The target is glucosamine 6-phosphate N-acetyltransferase from land plants (Embryophyta).

Target sequence: MAEATVRIADSDIGGDNQKFKIRRLEISDKGKGFIDLLGQLTVTGSVTDEEFNQRFDEISSYGDDHVICVIEEESSGRIAATGSVMIEKKFIRNCGKTGHIEDVVVDSRFRGKQLGKKVVEFLMDHCRSMGCYKVLLDSSVENKAFYEKCGLIHKGIQMSKYFD

Starting binder sequence: GIEEYLKRLREIKEDPNVPDMMYEVADDYEEDYRENGLNGPDRELFKEQVDKFYSYYEQWLAEQNR

The two are predicted to dock like this:
């Protein structure tokens, strides 16, 4: 199945003639700094090629119900931003669906280019195309304004329990 | 005036400790200013939005200085 690729025009990203493309994660992206980028968000640990390939295959088996997008900086080939969404199928809202965004991060070397907003918009557009009645995420206080600028509103608080 | 609001956005972007996503929001508001030409209702909406955003930055600063 062919992956859709959307080019982000230079004028949309700050006008320095840098070129970015937004697309779904590909198996070769481990070699383009994808795991290192996730390390700017949280602990990733050591991820071997075998572990990456196995998880990539697991995620790919969900098709459009689990999408990881990346933004690639074209001249270097490095992954500059990423985010993921999972689609939850429910009985409420007449067997409705919701999208759950996770793991949004922009490489700090590429900040000031609106890449984070482009990631979130890509994922929200995907959820809309899949018939989700809403998309949601959990945000830190420090990131609240960013997600509000993307069009999300504050609705509640997160509760969690760690099993370790 | 509008200059005060632009000064607040620069202050945020110049903070060496500011979270990357707050930097992105400040940059996005500067882009909104450049693209939209701030006359009439759009100017007042921009000011309101920047005031709200700046209050989040002030809250974050207070939490860093506990």
């Amino acid at each position: 199945m062919a992956e859709a690729t959307v080019r982000i025009a230079d004028s949309d990203i700050g006008g320095d003639n840098q070129k970015f493309k937004i697309r779904r994660l590909e198996i070769s992206d481990k070699g383009k700094g994808f795991i290192d980028l996730l390390g700017q968000l949280t602990v990733t640990g050591s991820v071997t090629d075998e572990e990456f390939n196995q998880r990539f295959d697991e995620i790919s088996s969900y098709g459009d119900d689990h999408v990881i997008c990346v933004i690639e900086e074209e001249s270097s080939g490095r992954i500059a931003a990423t985010g993921s969404v999972m689609i939850e199928k429910k009985f409420i809202r007449n067997c409705g669906k919701t999208g759950h965004i996770e793991d949004v991060v922009v490489d700090s070397r590429f900040r000031g280019k609106q890449l984070g907003k482009k990631v979130v918009e890509f994922l929200m557009d995907h959820c809309r195309s899949m018939g989700c009645y809403k998309v949601l995420l959990d945000s830190s206080v420090e990131n609240k304004a960013f997600y509000e600028k993307c069009g999300l509103i504050h609705k509640g608080i997160q509760m969690s329990k760690y099993f370790d | 005036g509008i200059e005060e609001y632009l000064k607040r956005l620069r202050e945020i972007k110049e903070d060496p400790n500011v979270p990357d996503m707050m930097y992105e929001v400040a940059d996005d508001y500067e882009e909104d200013y450049r693209e939209n030409g701030l006359n009439g209702p759009d100017r007042e909406l921009f000011k309101e939005q920047v005031d709200k955003f700046y209050s989040y930055y002030e809250q974050w600063l207070a939490e860093q200085n506990r």

All structures and binding outcomes here come from computational prediction, not from measurement.

Once the D20V mutant is considered, binding is expected to increase relative to the starting design. In helix 2 of the binder, D20 rests against target S108 and forms a salt bridge with R111. Valine gives up the bridge, keeps S108 and adds target V106, which binder M21 now also reaches. A small nonpolar contact seems worth more here than the charge pair. This mutant becomes the parent, the design on which further mutations are made.

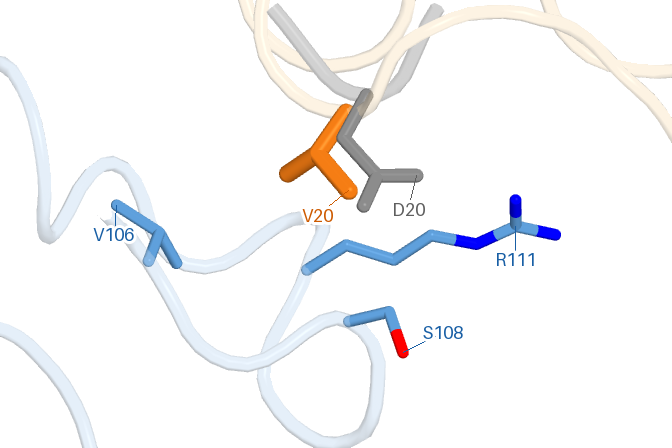
D20V beside target V106, S108 and R111, with the old side chain gray, the new one orange and target residues blue. The close-ups each come from a single predicted structure, whose polar contacts are dashed; the text counts only contacts that most of the models share.

Modeling suggests that, with D28E and Y29F together, the binder loses much of its affinity. In the parent, these helix 2 residues both touch target K149, and D28 forms salt bridges with K117 and K149. The mutant has no reliable placement on the target. Either the longer acid or the missing hydroxyl could be responsible, and neither mutation is kept.

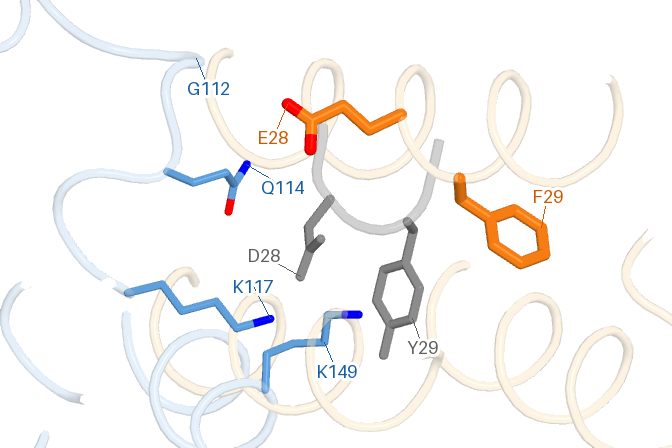
D28E and Y29F overlaid on the parent's pose, with target G112, Q114, K117 and K149.

If G37K is applied, binding is predicted to stay about flat. This binder loop position makes no consistent target contact as glycine or lysine, so the added charge has no evident partner. The parent is unchanged.

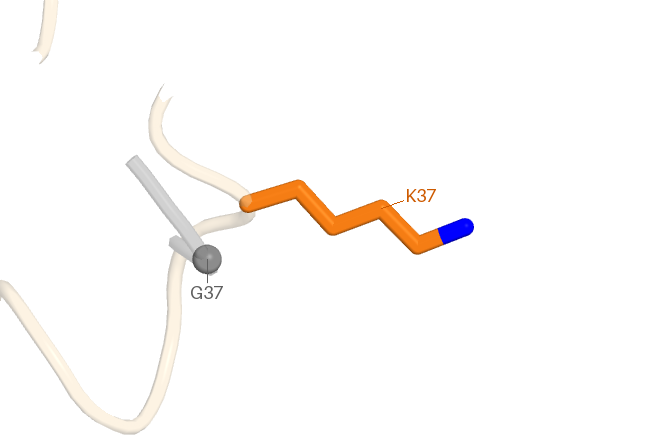
G37K, with no target residue near enough to draw.

For Y23E with Y29F, predicted affinity is greatly diminished versus the parent. Binder Y23, in helix 2, lies against target R111 and G112, while Y29 lies against K149. The mutant yields no trustworthy complex and is dropped. Glutamate removes a broad aromatic surface, but Y29F is common to this pair and the previous one, so it could account for both losses.

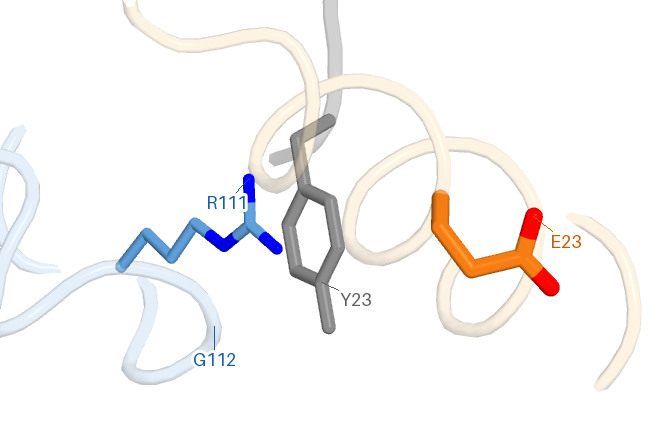
Y23E overlaid on the parent's pose, with target R111 and G112.

With E24D in place, binding is expected to increase. Binder E24, in helix 2, packs against target R111 and G112 and hydrogen bonds to the backbone of G112 and Q114. Aspartate keeps the G112 bond and the one from its own backbone to Q114, but sheds the rest. Elsewhere, binder V20 gains R111, M21 loses V106, and D27 loses a hydrogen bond to Q114. The shorter acid may fit this target loop more comfortably, even with fewer contacts. E24D is carried forward.

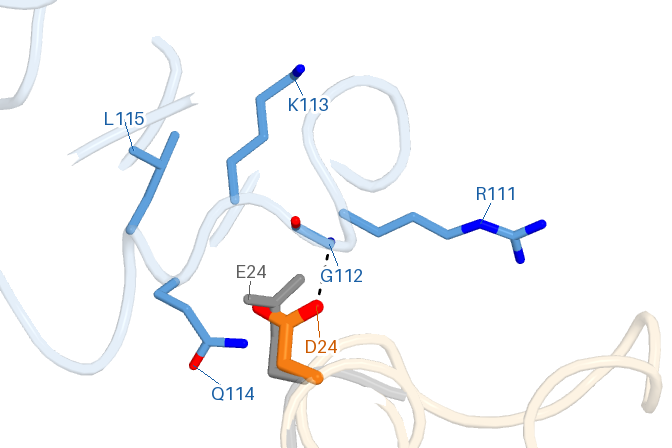
E24D beside target R111, G112, K113, Q114 and L115.

Modeling suggests that the binder retains its affinity upon D32N. Binder D32, in helix 2, forms a salt bridge with target K149, whereas neutral asparagine finds no lasting contact. The bridge appears dispensable, perhaps because binder D28 also pairs with that lysine. The parent keeps D32.

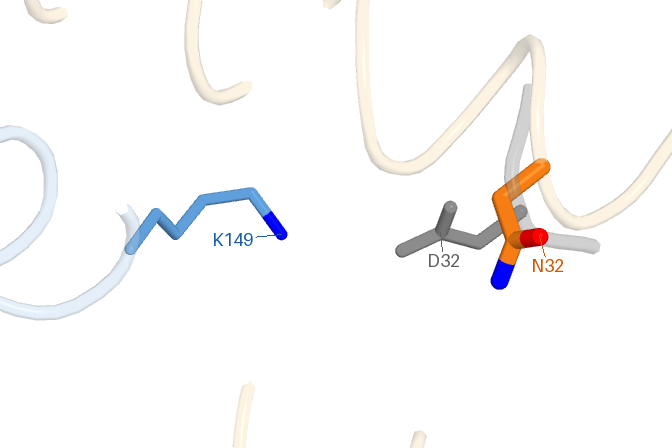
D32N beside target K149.

If V20I is applied, binding is predicted to go down. Isoleucine touches the same target residues as valine (V106, S108 and R111), so the contacts do not explain the drop. Its extra carbon may crowd a site that valine already fills. V20 stays.

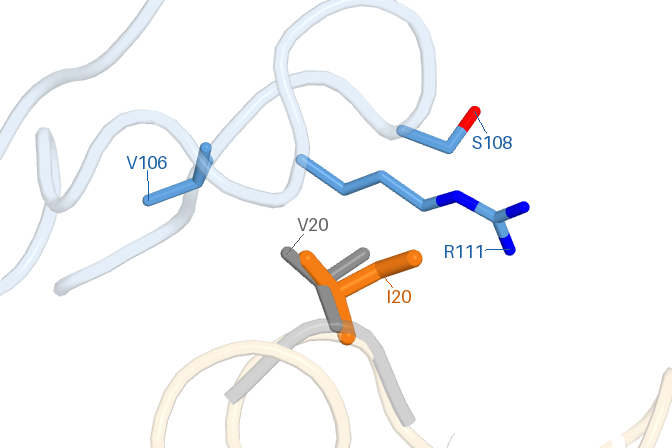
V20I beside target V106, S108 and R111.

For M21L with K52R, predicted affinity is improved over the parent. In binder helix 2, M21 packs against target V104, N143 and F146, and leucine retains the last two. In helix 3, arginine preserves the salt bridge that lysine makes with target E148. The less flexible leucine may suit the surface around F146, or arginine may pair better with the acid, but neither is tested alone. Both enter the parent.

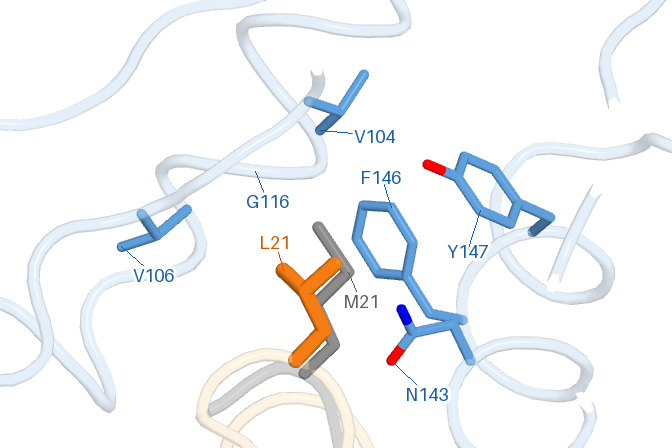
M21L beside target V104, V106, G116, N143, F146 and Y147.

With R10Q in place, binding is expected to stay level with the parent. Neither side chain at this helix 1 position of the binder engages the target steadily, which fits the lack of effect. The mutation is not kept.

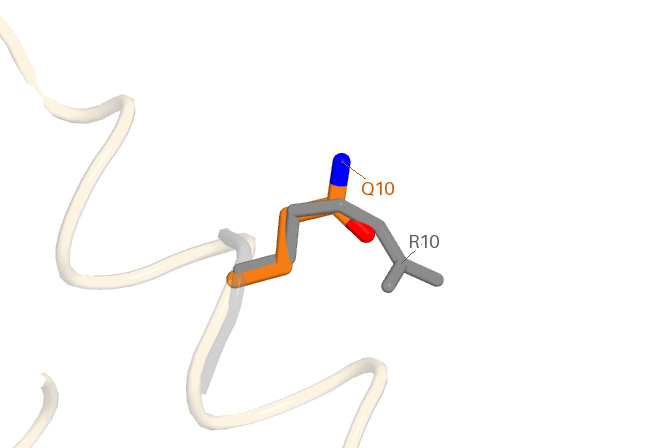
R10Q, with no target residue within drawing range.

Modeling suggests that the binder loses affinity upon R52H and E63D, both in helix 3. Histidine, shorter than arginine and mostly neutral, turns the salt bridge with target E148 into a hydrogen bond, and binder Y56 stops packing against E148. E63D withdraws an acid from near target E142, which should, if anything, ease repulsion. That makes R52H the likelier cause, though the pair cannot prove it. The parent stands.

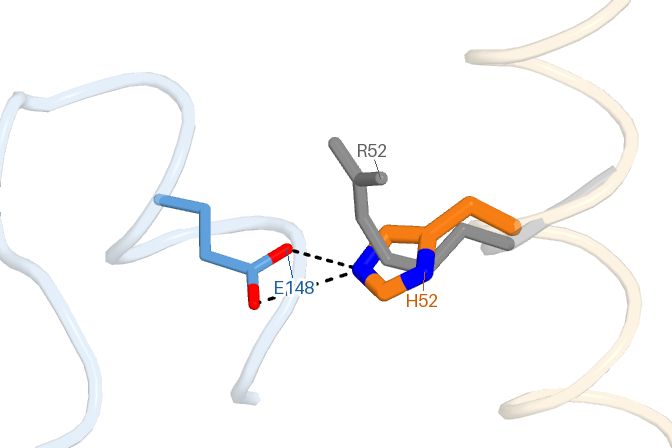
R52H beside target E148.

If D24E is applied, restoring the starting residue, binding is predicted to go down. The glutamate keeps the bond from its backbone to target Q114 and packs against that residue, but its side chain now bonds to the backbone of G116 instead of G112. Both directions of this swap favor aspartate, suggesting that side chain length matters against this loop. D24 is retained.

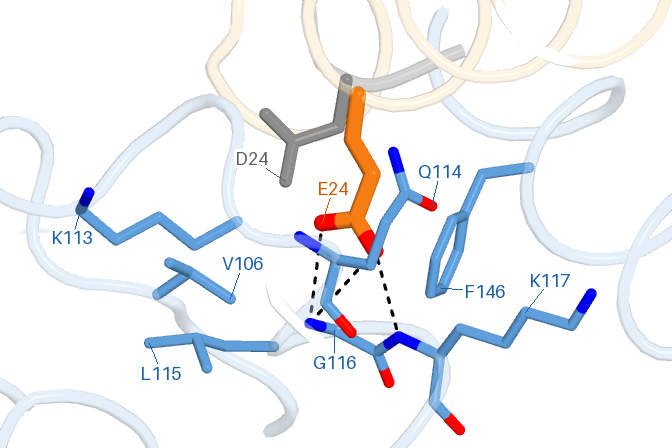
D24E beside target V106, K113, Q114, L115, G116, K117 and F146.

For L21P, predicted affinity falls far below the parent's. Leucine packs against target N143 and F146, while the proline mutant has no dependable bound arrangement. Proline offers less nonpolar reach and may also distort the beginning of binder helix 2. It is discarded.

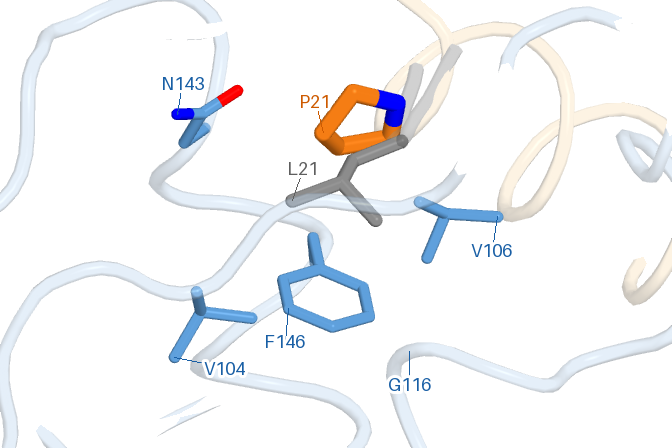
L21P overlaid on the parent's pose, with target V104, V106, G116, N143 and F146.

Once D27L and D32E are combined in helix 2, binding is expected to increase. Binder D27 only grazes target G112 and Q114, whereas leucine settles against G112. E32 maintains the salt bridge with K149, and binder D28 loses its packing against Q114. Glycine leaves the target backbone exposed for a nonpolar group to cover, so leucine is a plausible source of the gain, but its share cannot be separated from that of E32. Both are carried forward.

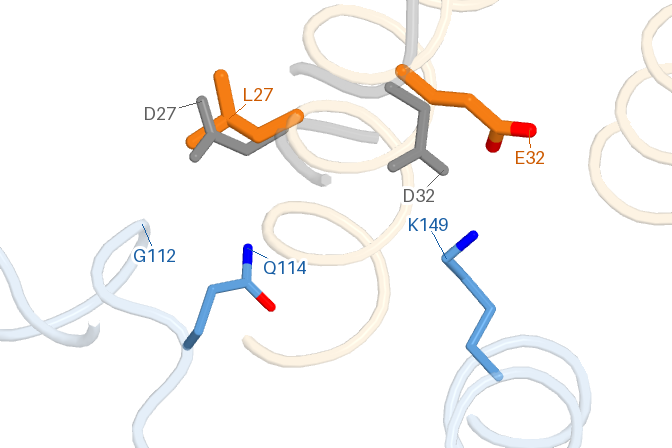
D27L and D32E beside target G112, Q114 and K149.

Modeling suggests that the binder loses a great deal of affinity upon W60A. Binder W60, in helix 3, lies against target E142. Alanine still touches that residue, and binder E63 is no longer near its like charge, so the contact partners alone do not explain the loss. The large ring probably supplies surface, or support for the binder's fold, that a methyl group cannot. W60 stays.

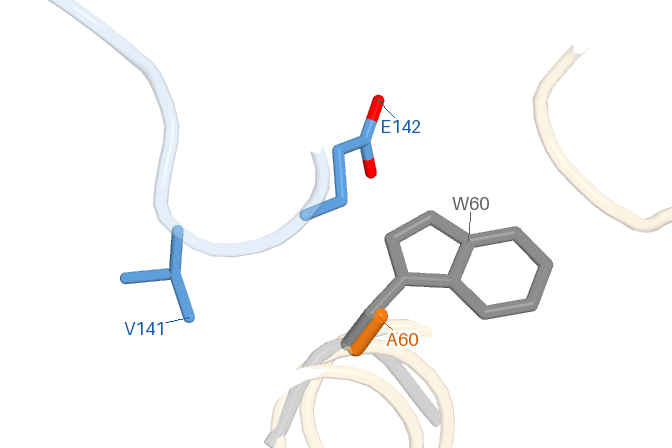
W60A beside target V141 and E142.

If Q59E and W60A are applied together, binding is predicted to go down. These helix 3 positions still touch target V141 and E142, respectively, and binder E63 again ends up away from E142. The missing tryptophan is the likely cause. The drop is smaller than with W60A alone, for no reason evident in the contacts. The pair is not kept.

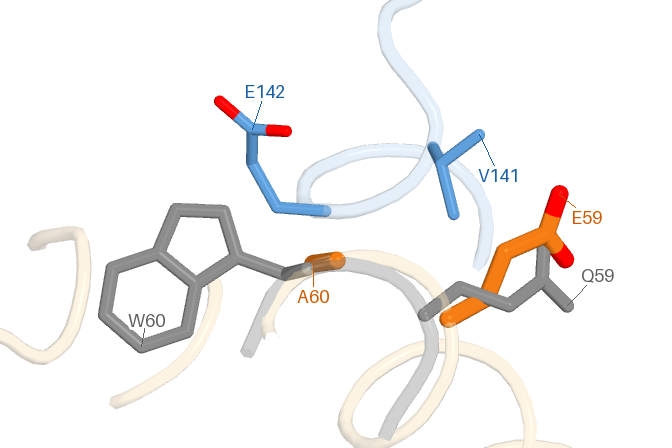
Q59E and W60A beside target V141 and E142.

For L21D, predicted affinity is sharply diminished. In the current parent, binder L21 packs against target V106, N143 and F146. The aspartate mutant cannot be placed with confidence, probably because a charge is costly to bury on this largely nonpolar patch. As with proline, the result points to a need for a sizeable hydrophobic side chain, and L21 remains.

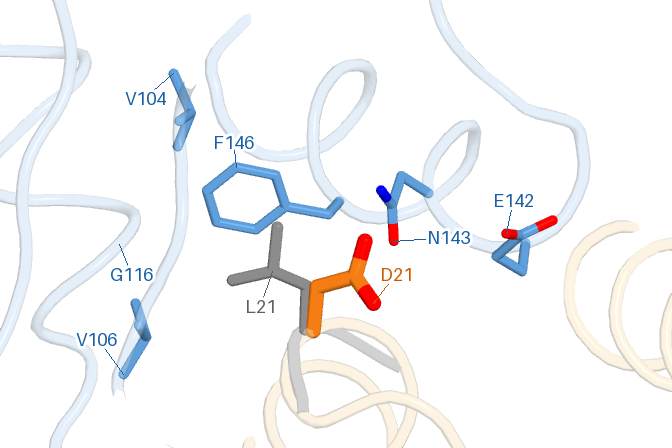
L21D overlaid on the parent's pose, with target V104, V106, G116, E142, N143 and F146.

With Q59E alone, binding is expected to stay about level. Glutamine and glutamate are similar in shape, and both rest against target V141, so charge seems to matter little here. This supports W60A as the source of the loss in the earlier pair. The parent keeps Q59.

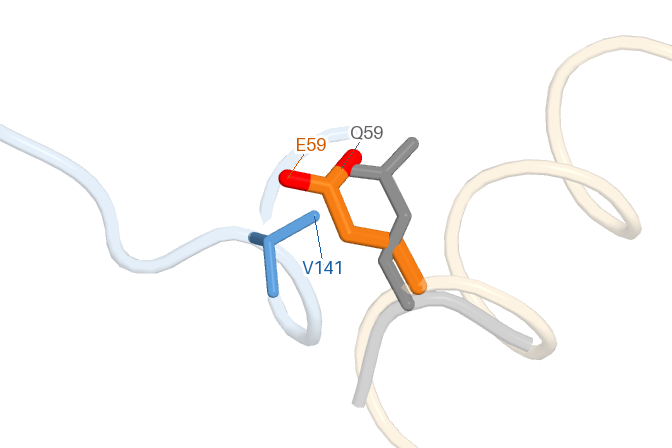
Q59E beside target V141.

Modeling suggests that, with D28Y and E63Y, the binder loses much of its affinity. Tyrosine at binder position 28 still touches target K149 but cannot form the aspartate's salt bridge. Y63 removes the like-charge pairing with target E142 and makes no stable contact of its own. The lost bridge is the more obvious explanation, although neither mutation is isolated. Both are left out.

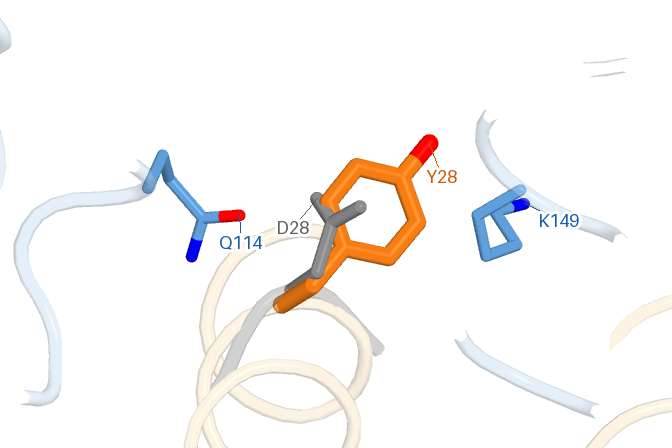
D28Y beside target Q114 and K149.

The best design carries D20V, M21L, E24D, D27L, D32E and K52R. It is predicted to bind far better than the starting design, with a confidently modeled interface.

Final binder sequence: GIEEYLKRLREIKEDPNVPVLMYDVALDYEEEYRENGLNGPDRELFKEQVDRFYSYYEQWLAEQNR

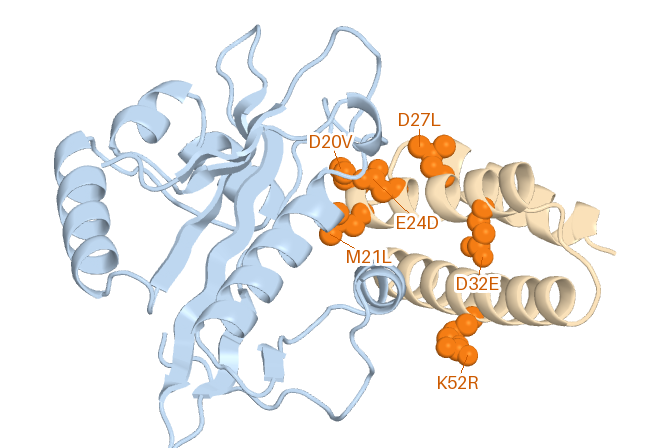
The final complex, with the target pale blue, the binder pale orange and side chains that differ from the start as orange spheres.

The predictions favor a binder whose helix 2 carries most of the interface. Position 20 prefers valine to aspartate or isoleucine against target V106, S108 and R111. Position 21 needs a hydrophobic side chain such as leucine against V106, N143 and F146, and tolerates neither proline nor aspartate. Along the target loop around G112 and Q114, the preferred set is a short acid at 24, with Y23 and L27 covering G112, though the evidence for those two comes from paired mutations.

Target K149 is met by binder D28, Y29 and E32. The charge at 32 looks optional, but every mutant that alters 28 or 29 is predicted to bind much worse, always alongside a second mutation, so both are safest left alone.

On helix 3, the models favor the bulk of W60 against target E142 and disfavor alanine there, while position 59 accepts glutamine or glutamate. Binder F53 and Y56 cover target A145 but are untested. A basic residue at 52 is a reasonable choice near E148, although its salt bridge is not among the final model's contacts. The mutations tried away from the interface, at 10 and 37, offer no predicted gain.